# Reading the interface of a minibinder for a sponge cytidylyltransferase

The starting design is a 64-residue minibinder that lays its opening strand between strands of the target, while a loop and two helices rest on the neighbouring surface. The target is 2-C-methyl-D-erythritol 4-phosphate cytidylyltransferase, annotated as chloroplastic, from Geodia barretti.

Target sequence: MGGVDKTFAPLLGIPLIAHTLGRFESSPVIGEIVLVLAPDSVEHGRTLVAERGYKKVTQVCAGGERRQDSVRHGLHALTPCDLVMVHDGARPCVDSAMLERAARTAGEHGATVAGMPVKDTIKRVAADLVIEDTPERALLWQAQTPQVFGYDLLVEAHRVIEGDFTDDAAMVESLGNRVRMFEGSYENIKVTTASDLVIAEAFLEQLGLPQSHTRVGIGFDSHPLVPDRRLVLGGVEIPHDHGLEGHSDGDVLVHALMDSLLGAANLGDKGIHFPSSDPRYRDISSLLLLERVATLVKDAGWRVSNVDATMLAQTPRLGPFIQAMRERSATALGISPDRVSIKATTTDHLGFVGRSEGIAVCAVACIVSNGPGAN

Starting design: MIILRLRPKFYRPNEEKFKEAIYRQIDVIVKARLKERGVEDEEEYKKAFKELFKEIASRYKIRE

Here is the predicted structure of the unmutated complex.
Amino acid sequence: MGGVDKTFAPLLGIPLIAHTLGRFESSPVIGEIVLVLAPDSVEHGRTLVAERGYKKVTQVCAGGERRQDSVRHGLHALTPCDLVMVHDGARPCVDSAMLERAARTAGEHGATVAGMPVKDTIKRVAADLVIEDTPERALLWQAQTPQVFGYDLLVEAHRVIEGDFTDDAAMVESLGNRVRMFEGSYENIKVTTASDLVIAEAFLEQLGLPQSHTRVGIGFDSHPLVPDRRLVLGGVEIPHDHGLEGHSDGDVLVHALMDSLLGAANLGDKGIHFPSSDPRYRDISSLLLLERVATLVKDAGWRVSNVDATMLAQTPRLGPFIQAMRERSATALGISPDRVSIKATTTDHLGFVGRSEGIAVCAVACIVSNGPGAN
Amino acid sequence: MIILRLRPKFYRPNEEKFKEAIYRQIDVIVKARLKERGVEDEEEYKKAFKELFKEIASRYKIRE
């Protein structure tokens, strides 16, 4: 992986390890997670865990020189239990069904390993690559993780066994304890190369593994231009001899943004939440209502990612005010102005907009969740 | 590496089979420890097995 720590390499926009942790965090089978990382990555891992809110992660600890040393360190950090599971952090495509099979098989047999039958004919070769024999393929399996063992057995194996082992199953086997394979999946690859990242992204998209969910909503609003009223758009008062008639301060841009966000979160429209008949909302700044909408969206389990709006207005010229509209809308939404796009266009004198009878706005909002929609 | 503790209700679909697997694990552990000490006494084995089983059963709520 070109000298970059693959543990944190981005995979569909988030670190590889975050996919793997998210799978365990959301699984009812898992009670506790210990994350073991290279010593110089431990603080990075702690920050990631805190930012993503993995409640089952109880410790992030430093590994050792060998894979088996890292497992041993993690075993001693884990709350003692009857069955322990070991999983490669670089296997992000583990799924819920596999975790359930692991638990069931371990419950019956005490020690089990995920795997799949080999696809290719396997050749045993000498150091000079001359073929020594061809083992019977029907009996050969590729070992994966998760691997599940009795906690005390695995701790004992790591205490007494000398020498290097490629997996924990081999250590347990060397003590004389039987280990049973269970069906993993061919998609449950270990990411070890840059090309593996590309393959893993494809599998994650196809397997429907837990990940962030995105929703999009649209909003549209229009208001008549009338004399003797202030023109407010995006929280900015614009010099003009007409203003917008309507609910609150008549801010049609903010109203469209509100509806796009509510629509994205499936919370209805602004009329449901701020009825025009309620005197509490008369003449209120629409930016305050937008703040309330942002809170409703957050309370529903979403974050605002970005918004994009187009104002349809023949007059007045709106260009000089767009940056201020962006900044005030961004503040109300609690996001960077870089995530707020606001544009204006005429309708080339066509229709009610072109006759300066009103202003219309179309808005789109994108929201993101790490929550319950991950199926 | 990720090290995980499972929730017990998801891995004990057959209590008798699980108990048998735990007995085999205790046997393997006790034999490894006694071998390390150079001990082959059957009474030491029985004592060590009983002690380890009590610890595991108490900690993990396994019935005898």
């Amino acid at each position: 992986m070109g000298g970059v720590d693959k543990t944190f390499a981005p995979l569909l926009g988030i670190p590889l390890i975050a996919h793997t942790l998210g799978r365990f965090e959301s699984s009812p089978v898992i009670g506790e997670i210990v994350l073991v990382l290279a010593p110089d990555s431990v603080e990075h891992g702690r920050t990631l865990v805190a930012e993503r809110g993995y409640k089952k992660v109880t410790q992030v600890c430093a590994g050792g020189e060998r894979r088996q040393d890292s497992v041993r360190h993690g075993l001693h950090a884990l709350t003692p239990c009857d069955l322990v599971m070991v999983h490669d952090g670089a296997r992000p495509c583990v799924d819920s069904a596999m975790l359930e099979r692991a638990a069931r098989t371990a419950g019956e047999h005490g020690a089990t390993v995920a795997g799949m039958p080999v696809k290719d004919t396997i050749k045993r070769v000498a150091a000079d690559l001359v073929i020594e024999d061809t083992p019977e393929r029907a009996l050969l399996w590729q070992a994966q993780t998760p691997q599940v063992f009795g906690y005390d057995l695995l701790v004992e194996a790591h205490r007494v066994i000398e020498g290097d082992f490629t997996d924990d199953a081999a250590m347990v086997e060397s003590l004389g304890n039987r280990v049973r394979m269970f069906e993993g999946s061919y998609e449950n690859i270990k990411v070890t190369t840059a090309s593996d990242l590309v393959i893993a992204e494809a599998f994650l998209e196809q397997l429907g593994l837990p990940q962030s969910h995105t929703r999009v909503g649209i909003g549209f609003d229009s208001h008549p231009l009338v004399p003797d009223r202030r023109l407010v758009l995006g929280g900015v008062e614009i010099p003009h001899d007409h203003g917008l008639e309507g609910h609150s301060d008549g801010d049609v841009l903010v109203h469209a943004l509100m509806d796009s966000l509510l629509g994205a979160a499936n919370l209805g429209d602004k009329g449901i939440h701020f009825p025009s008949s309620d005197p509490r909302y008369r003449d209120i700044s629409s930016l305050l209502l937008l703040e309330r909408v942002a809170t409703l969206v957050k309370d529903a389990g979403w974050r605002v990612s970005n918004v994009d709006a187009t104002m349809l207005a023949q007059t007045p010229r709106l260009g000089p005010f767009i940056q201020a509209m962006r900044e005030r809308s961004a503040t109300a939404l609690g996001i960077s102005p870089d995530r707020v796009s606001i544009k204006a266009t005429t309708t080339d004198h066509l229709g009610f907009v072109g006759r300066s009878e009103g202003i219309a706005v179309c808005a789109v909002a994108c929201i993101v969740s790490n929550g319950p929609g991950a199926n | 590496m990720i090290i995980l503790r499972l929730r017990p209700k998801f891995y004990r679909p057959n209590e008798e089979k699980f108990k048998e697997a735990i007995y085999r694990q205790i046997d393997v552990i006790v034999k490894a420890r006694l071998k390390e000490r150079g001990v082959e006494d059957e009474e030491e084995y029985k004592k060590a097995f009983k002690e380890l089983f009590k610890e595991i059963a108490s900690r993990y709520k396994i019935r005898e």

The binder's strand forms backbone hydrogen bonds with target Val34 and Val36 on one side and Met85 and His87 on the other, setting its own Ile2, Ile3 and Leu4 among mostly hydrophobic residues. Its first helix crosses target Leu153, and its second reaches target Asp152.

All structures and outcomes here are computational predictions about the interface, not measurements. Each variant is compared with the parent sequence, the best design up to that point, and mutations always refer to the binder.

## 1. I29F+R33P

How does the I29F+R33P variant fare against the target, compared with the parent sequence?

Prediction: It fares far worse.

In the binder's first helix, Ile29 rests against target Asp152, Leu153 and Glu156, and Arg33 forms a salt bridge with that glutamate. Neither replacement keeps a stable contact, and binder Glu36 loses its salt bridge to target Arg159. Proline lacks the amide hydrogen a helix relies on and may distort this one, though the bulkier phenylalanine could also contribute.

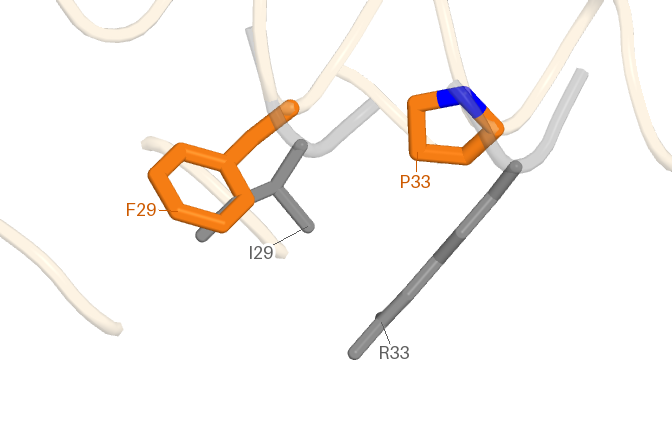
I29F+R33P, with the old binder overlaid on the new pose, old side chains in gray and new in orange; target residues, otherwise blue, are too distant to be drawn. Throughout, dashed lines are the polar contacts of just the one model drawn; some don't hold up in repeat predictions, and the text doesn't count them.

## 2. Q25N

Assume Q25N is introduced. Is binding to the target predicted to drop?

Prediction: No, it is predicted to rise.

Binder Gln25, in the first helix, touches target Leu153 and hydrogen-bonds to the backbone of target Gly110. Asparagine keeps the leucine contact but bonds to target Asn177 instead, while binder Arg24 gains a hydrogen bond to the backbone of target Glu108. The shorter amide may let the helix settle more favourably. Q25N is carried forward.

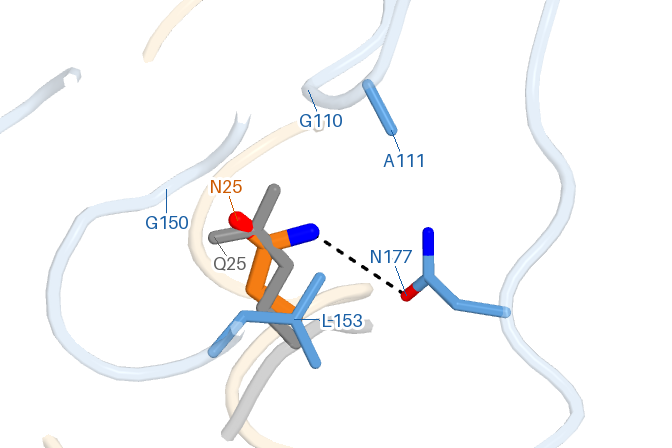
Q25N, with target Gly110, Leu153 and Asn177.

## 3. I3L+N25V

Does the I3L+N25V variant show enhanced predicted affinity over the parent sequence?

Prediction: No, it is greatly diminished.

On the binder's strand, Leu3 keeps the backbone bond to target Val34 and most of isoleucine's neighbours, but loses target Leu78. In the helix, Val25 still touches target Leu153 but has no polar group to offer target Asn177. Binder Lys17 and Val28 also lose touch with target Glu108 and Leu153, respectively. A less secure helix is a plausible cause, but the mutations' effects cannot be separated.

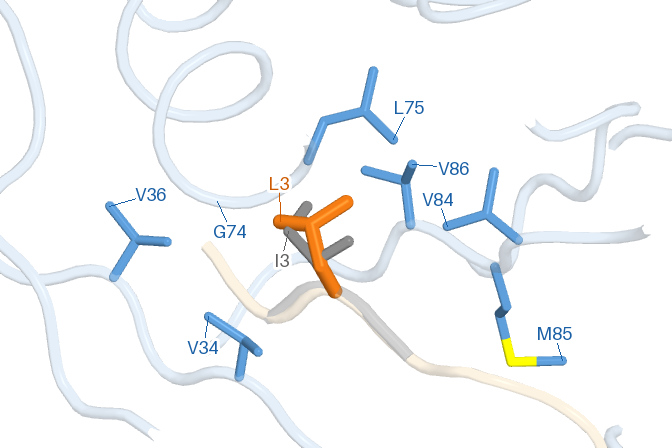
I3L, with target Val34, Gly74, Leu75 and Val86.

## 4. R7Y+E36R

How does R7Y+E36R compare with the parent sequence?

Prediction: It fares about equally.

In the binder's loop, Tyr7 keeps the backbone bond to target Val29, but loses arginine's hydrogen bond to target Ile30 and its like-charge approach to target Lys56. In the first helix, Arg36 touches target Val160, giving up both the salt bridge to target Arg159 and the likely repulsion from target Glu156. Binder Tyr60 also loses its bond to target Asp152. Gains and losses may cancel, and neither mutation is kept.

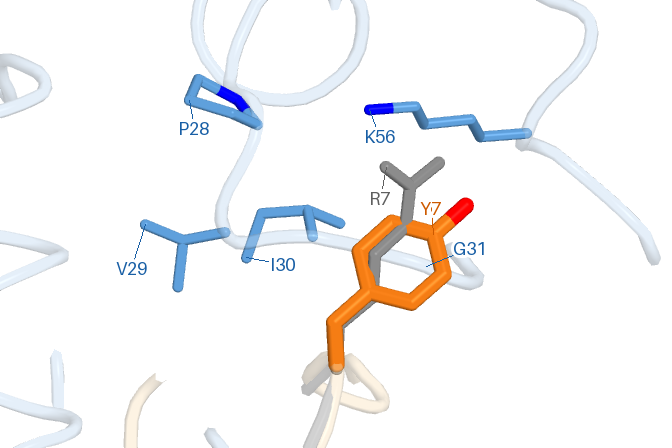
R7Y, with target Val29, Ile30, Gly31 and Lys56.

## 5. I2L

Suppose I2L is introduced. Is binding expected to drop?

Prediction: No, it is expected to stay level.

Binder Ile2 lies against target Ile17, Thr20, Phe24 and Gly89. Leucine trades target Ile17 and Gly89 for Leu21 and Ile33, preserving the strand's backbone bond to target His87, while binder Met1 loses target His87 and Asp88. This largely hydrophobic pocket seems to accept either branching pattern. The parent sequence keeps Ile2.

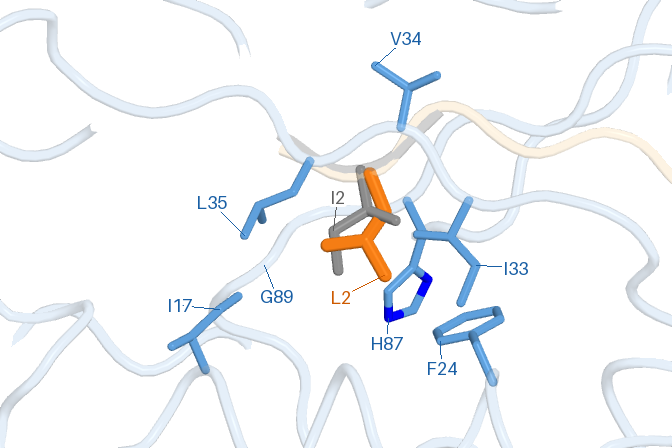
I2L, with target Ile17, Phe24, Ile33 and His87.

## 6. L4F+K17E

Does L4F+K17E show higher modelled affinity than the parent sequence?

Prediction: No, it is much lower.

Binder Leu4 sits among target Phe24, Ile30, Ile33 and Met85. Phenylalanine adds target His87, but binder Ile2 loses target Phe24, binder Ile3 loses target Leu75, and binder Arg7 loses its bond to target Ile30. The ring may crowd the strand. In the first helix, Glu17 replaces a positive charge with a negative one beside target Glu108, so repulsion may also contribute.

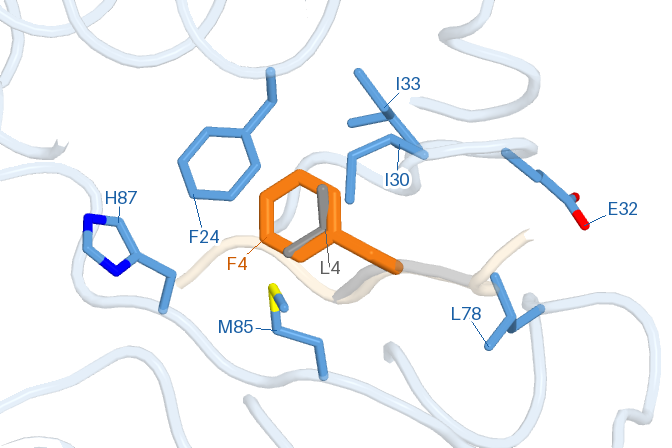
L4F, with target Phe24, Ile30, Ile33, Met85 and His87.

## 7. R5F

How does the R5F variant fare relative to the parent sequence?

Prediction: It fares worse.

Binder Arg5 forms backbone bonds with target Gly31 and Glu32, plus a salt bridge to the latter. With phenylalanine, the binder repositions: Phe5 bonds to target Val34 and lies among target Val71, Gly74, Leu75 and Val86, where binder Ile3 normally sits. Binder Met1 loses its backbone bond to target Val36. The strand appears to slip register, perhaps because this buries the ring.

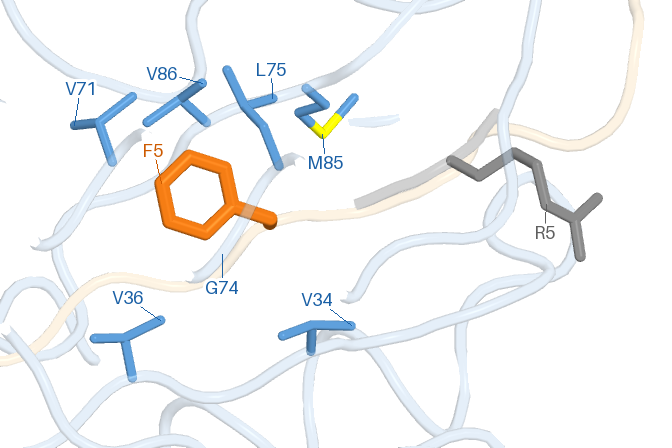
R5F, with the old binder overlaid on the new pose and target Val34, Val71, Leu75 and Val86 drawn.

## 8. E36D+R59H

Assume E36D+R59H is introduced. Is binding predicted to drop?

Prediction: Yes, it is predicted to drop.

The shorter Asp36 in the binder's first helix no longer reaches target Arg159. In the second helix, His59 rests on target Pro80 in place of arginine's salt bridge to target Asp152. Histidine, shorter and mostly neutral, is a weak substitute for that charge. Since variant 4 gives up the Arg159 bridge without net harm, position 59 is the likelier cause, although it is not tested alone.

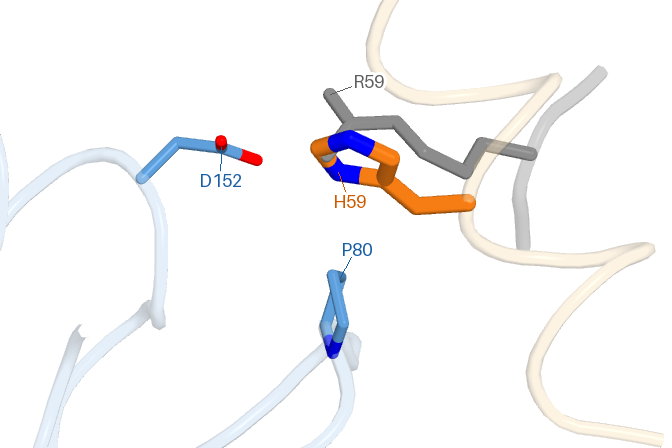
R59H, with target Pro80 and Asp152.

## 9. R5Y

Does the R5Y variant show enhanced computed affinity over the parent sequence?

Prediction: No, it is diminished.

Binder Tyr5 only grazes target Glu32 and Leu78, losing both the salt bridge and the backbone pairing of arginine. Binder Leu6 leaves target Ala103, and binder Arg7 and Arg24 lose hydrogen bonds to target Ile30 and Glu108. Taken with R5F, this suggests that a flexible, positive side chain secures this end of the strand better than an aromatic ring.

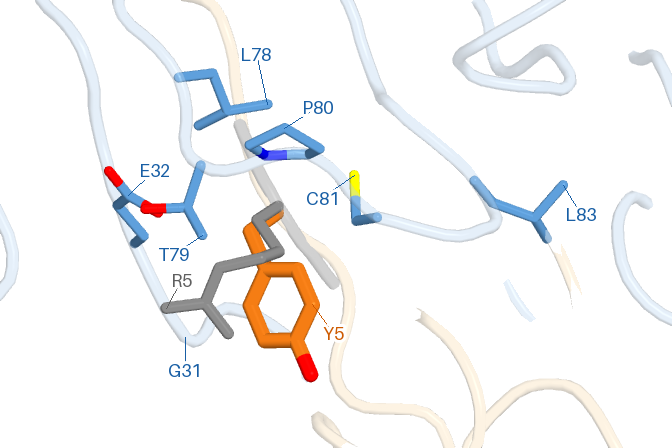
R5Y, with target Gly31, Glu32, Leu78 and Cys81.

## 10. F10L+R59M

Briefly, how does F10L+R59M fare beside the parent sequence?

Prediction: It fares worse.

In the binder's loop, Phe10 covers target Pro28 and Val29, whereas the smaller leucine reaches only the proline. Neutral Met59 in the second helix brushes target Pro80 and cannot form a salt bridge to target Asp152. Binder Asn25 also loses its bond to target Asn177. As in variant 8, the missing Asp152 bridge is a suspect, but the loop mutation may share the cost.

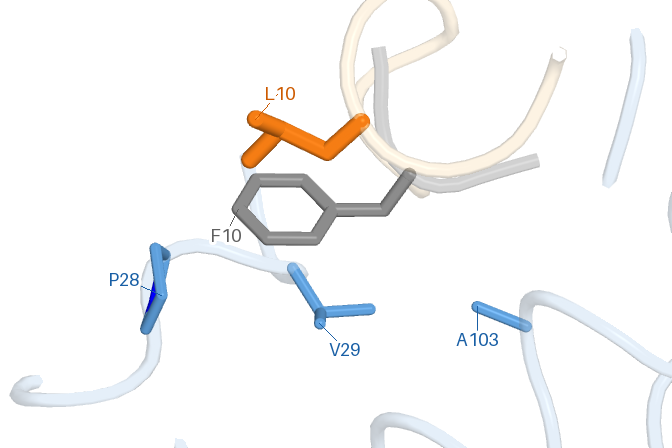
F10L, with target Pro28, Val29 and Ala103.

## 11. L4M+P13Q

If L4M+P13Q is introduced, is binding expected to fall?

Prediction: No, it is expected to rise.

Binder Met4 keeps leucine's contacts with target Phe24, Ile30, Ile33 and Met85. In the loop, binder Pro13 has no lasting contact, and glutamine only skims target Arg104. Methionine's flexibility or a freer loop might help, but the contacts do not explain the gain. Both mutations are carried forward.

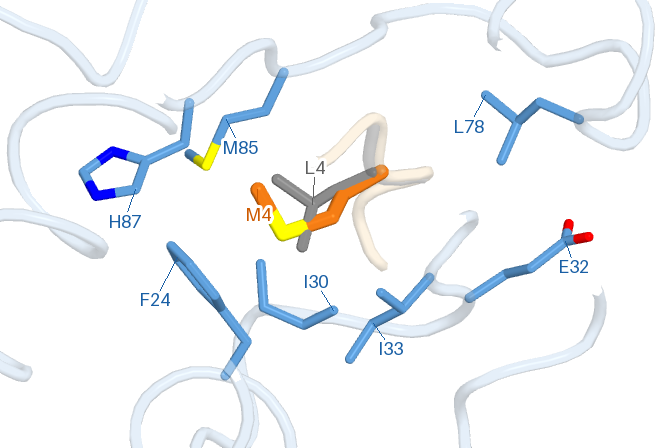
L4M, with target Phe24, Ile30, Ile33 and Met85.

## 12. M4L+V28I

Does M4L+V28I show enhanced predicted affinity over the parent sequence?

Prediction: No, it is comparable.

Leucine returns to the same neighbours on the strand. In the first helix, Ile28 meets target Leu153, Leu175 and Asn177, just as valine does. Among the losses elsewhere is binder Asn25's bond to target Asn177. Leucine and methionine both seem acceptable at position 4, which cautions against crediting Met4 alone for the previous gain. The parent sequence is unchanged.

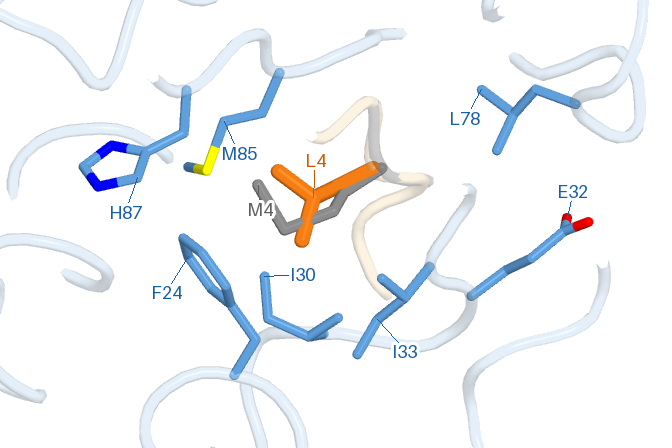
M4L, with target Phe24, Ile30, Ile33 and Met85.

## 13. R7P

How does R7P fare against the target, compared with the parent sequence?

Prediction: It fares worse.

Binder Pro7 still touches target Val29, Ile30 and Gly31, but arginine's hydrogen bonds to the valine and isoleucine backbones disappear. Tyrosine, tolerated in variant 4, also loses the bond to target Ile30 yet keeps the one to target Val29. That points to the main-chain bond, for which proline has no amide hydrogen, as the likely difference.

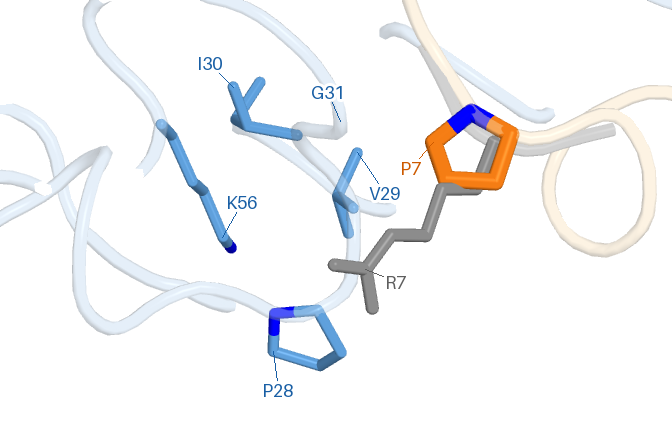
R7P, with target Val29, Ile30, Gly31 and Lys56.

## 14. I3V+Y11S

Assume I3V+Y11S is introduced. Is binding predicted to drop?

Prediction: No, it is predicted to rise.

Binder Val3 loses target Val71 but keeps target Gly74, Leu75 and Val86 and the backbone bond to Val34. In the loop, Ser11 gives up tyrosine's hydrogen bond to target Asp82 and makes only glancing contacts. Meanwhile, binder Leu6 gains a backbone bond and packing with target Leu83. Smaller side chains may let the strand pair further along, though neither mutation is isolated. Both are carried forward.

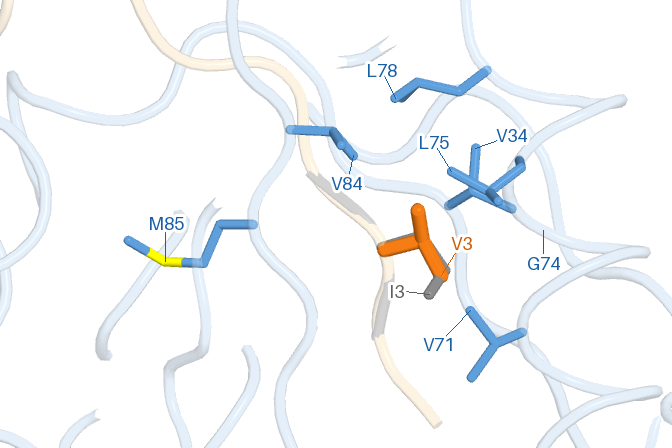
I3V, with target Val34, Val71, Gly74 and Leu75.

## 15. V3F

Does the V3F variant show higher modelled affinity than the parent sequence?

Prediction: No, it is comparable.

Binder Phe3 keeps the backbone bond to target Val34 and reaches target Val36 and Val71, but loses target Leu75. Binder Met1 loses target His87 and Asp88, and binder Leu6 loses its backbone bond to target Leu83. The ring's added packing may offset the shorter strand pairing. Val3 stays.

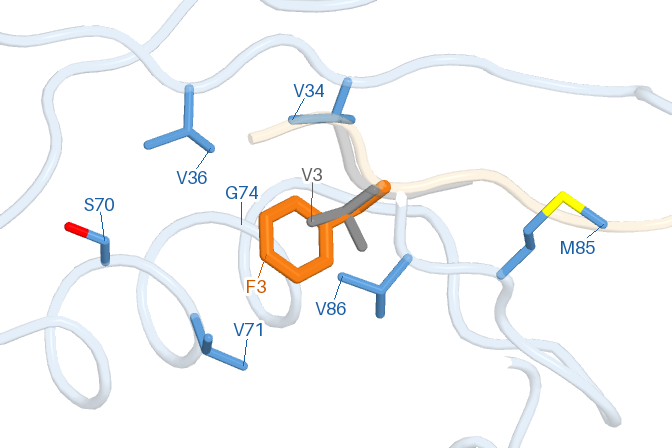
V3F, with target Val34, Val36, Val71 and Val86.

## The resulting design and what the target wants

The best design overall is variant 14, which carries I3V+L4M+Y11S+P13Q+Q25N and is predicted to bind far better than the starting design.

Final sequence: MIVMRLRPKFSRQNEEKFKEAIYRNIDVIVKARLKERGVEDEEEYKKAFKELFKEIASRYKIRE

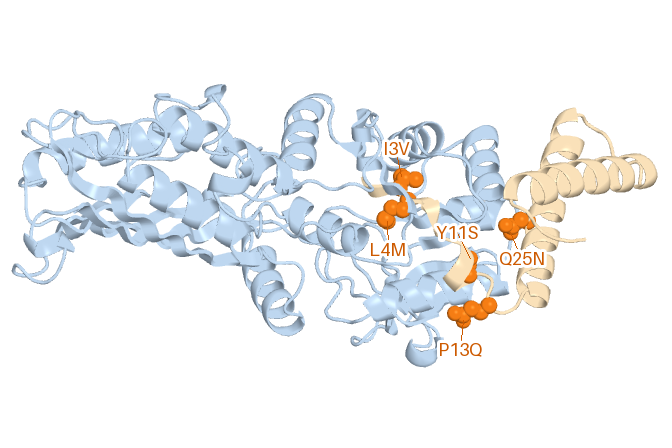
The whole final complex, with the target in pale blue, the binder in pale orange and side chains that differ from the start as orange spheres.

The predictions favor a binder strand paired with the target from Met1 through Leu6, with hydrophobic side chains at positions 2 to 4. Isoleucine or leucine suits position 2, valine or phenylalanine position 3, and apparently methionine or leucine position 4. They favor arginine at binder position 5, facing target Glu32, and a residue at position 7 whose backbone can bond to target Val29.

Along the binder's helices, they favor asparagine at position 25, beside target Asn177. Paired mutations give less certain support to keeping aliphatic residues at positions 28 and 29 over target Leu153, and arginines at positions 33 and 59 opposite target Glu156 and Asp152. The same caution applies to Phe10, Ser11 and Gln13 in the binder's loop.

The predictions disfavor aromatic residues at binder position 5 and proline at position 7. They weigh most heavily against I29F+R33P, I3L+N25V and L4F+K17E, which suggests avoiding proline within the first helix, loss of the polar side chain at position 25, extra bulk at positions 4 and 29, and negative charge beside target Glu108.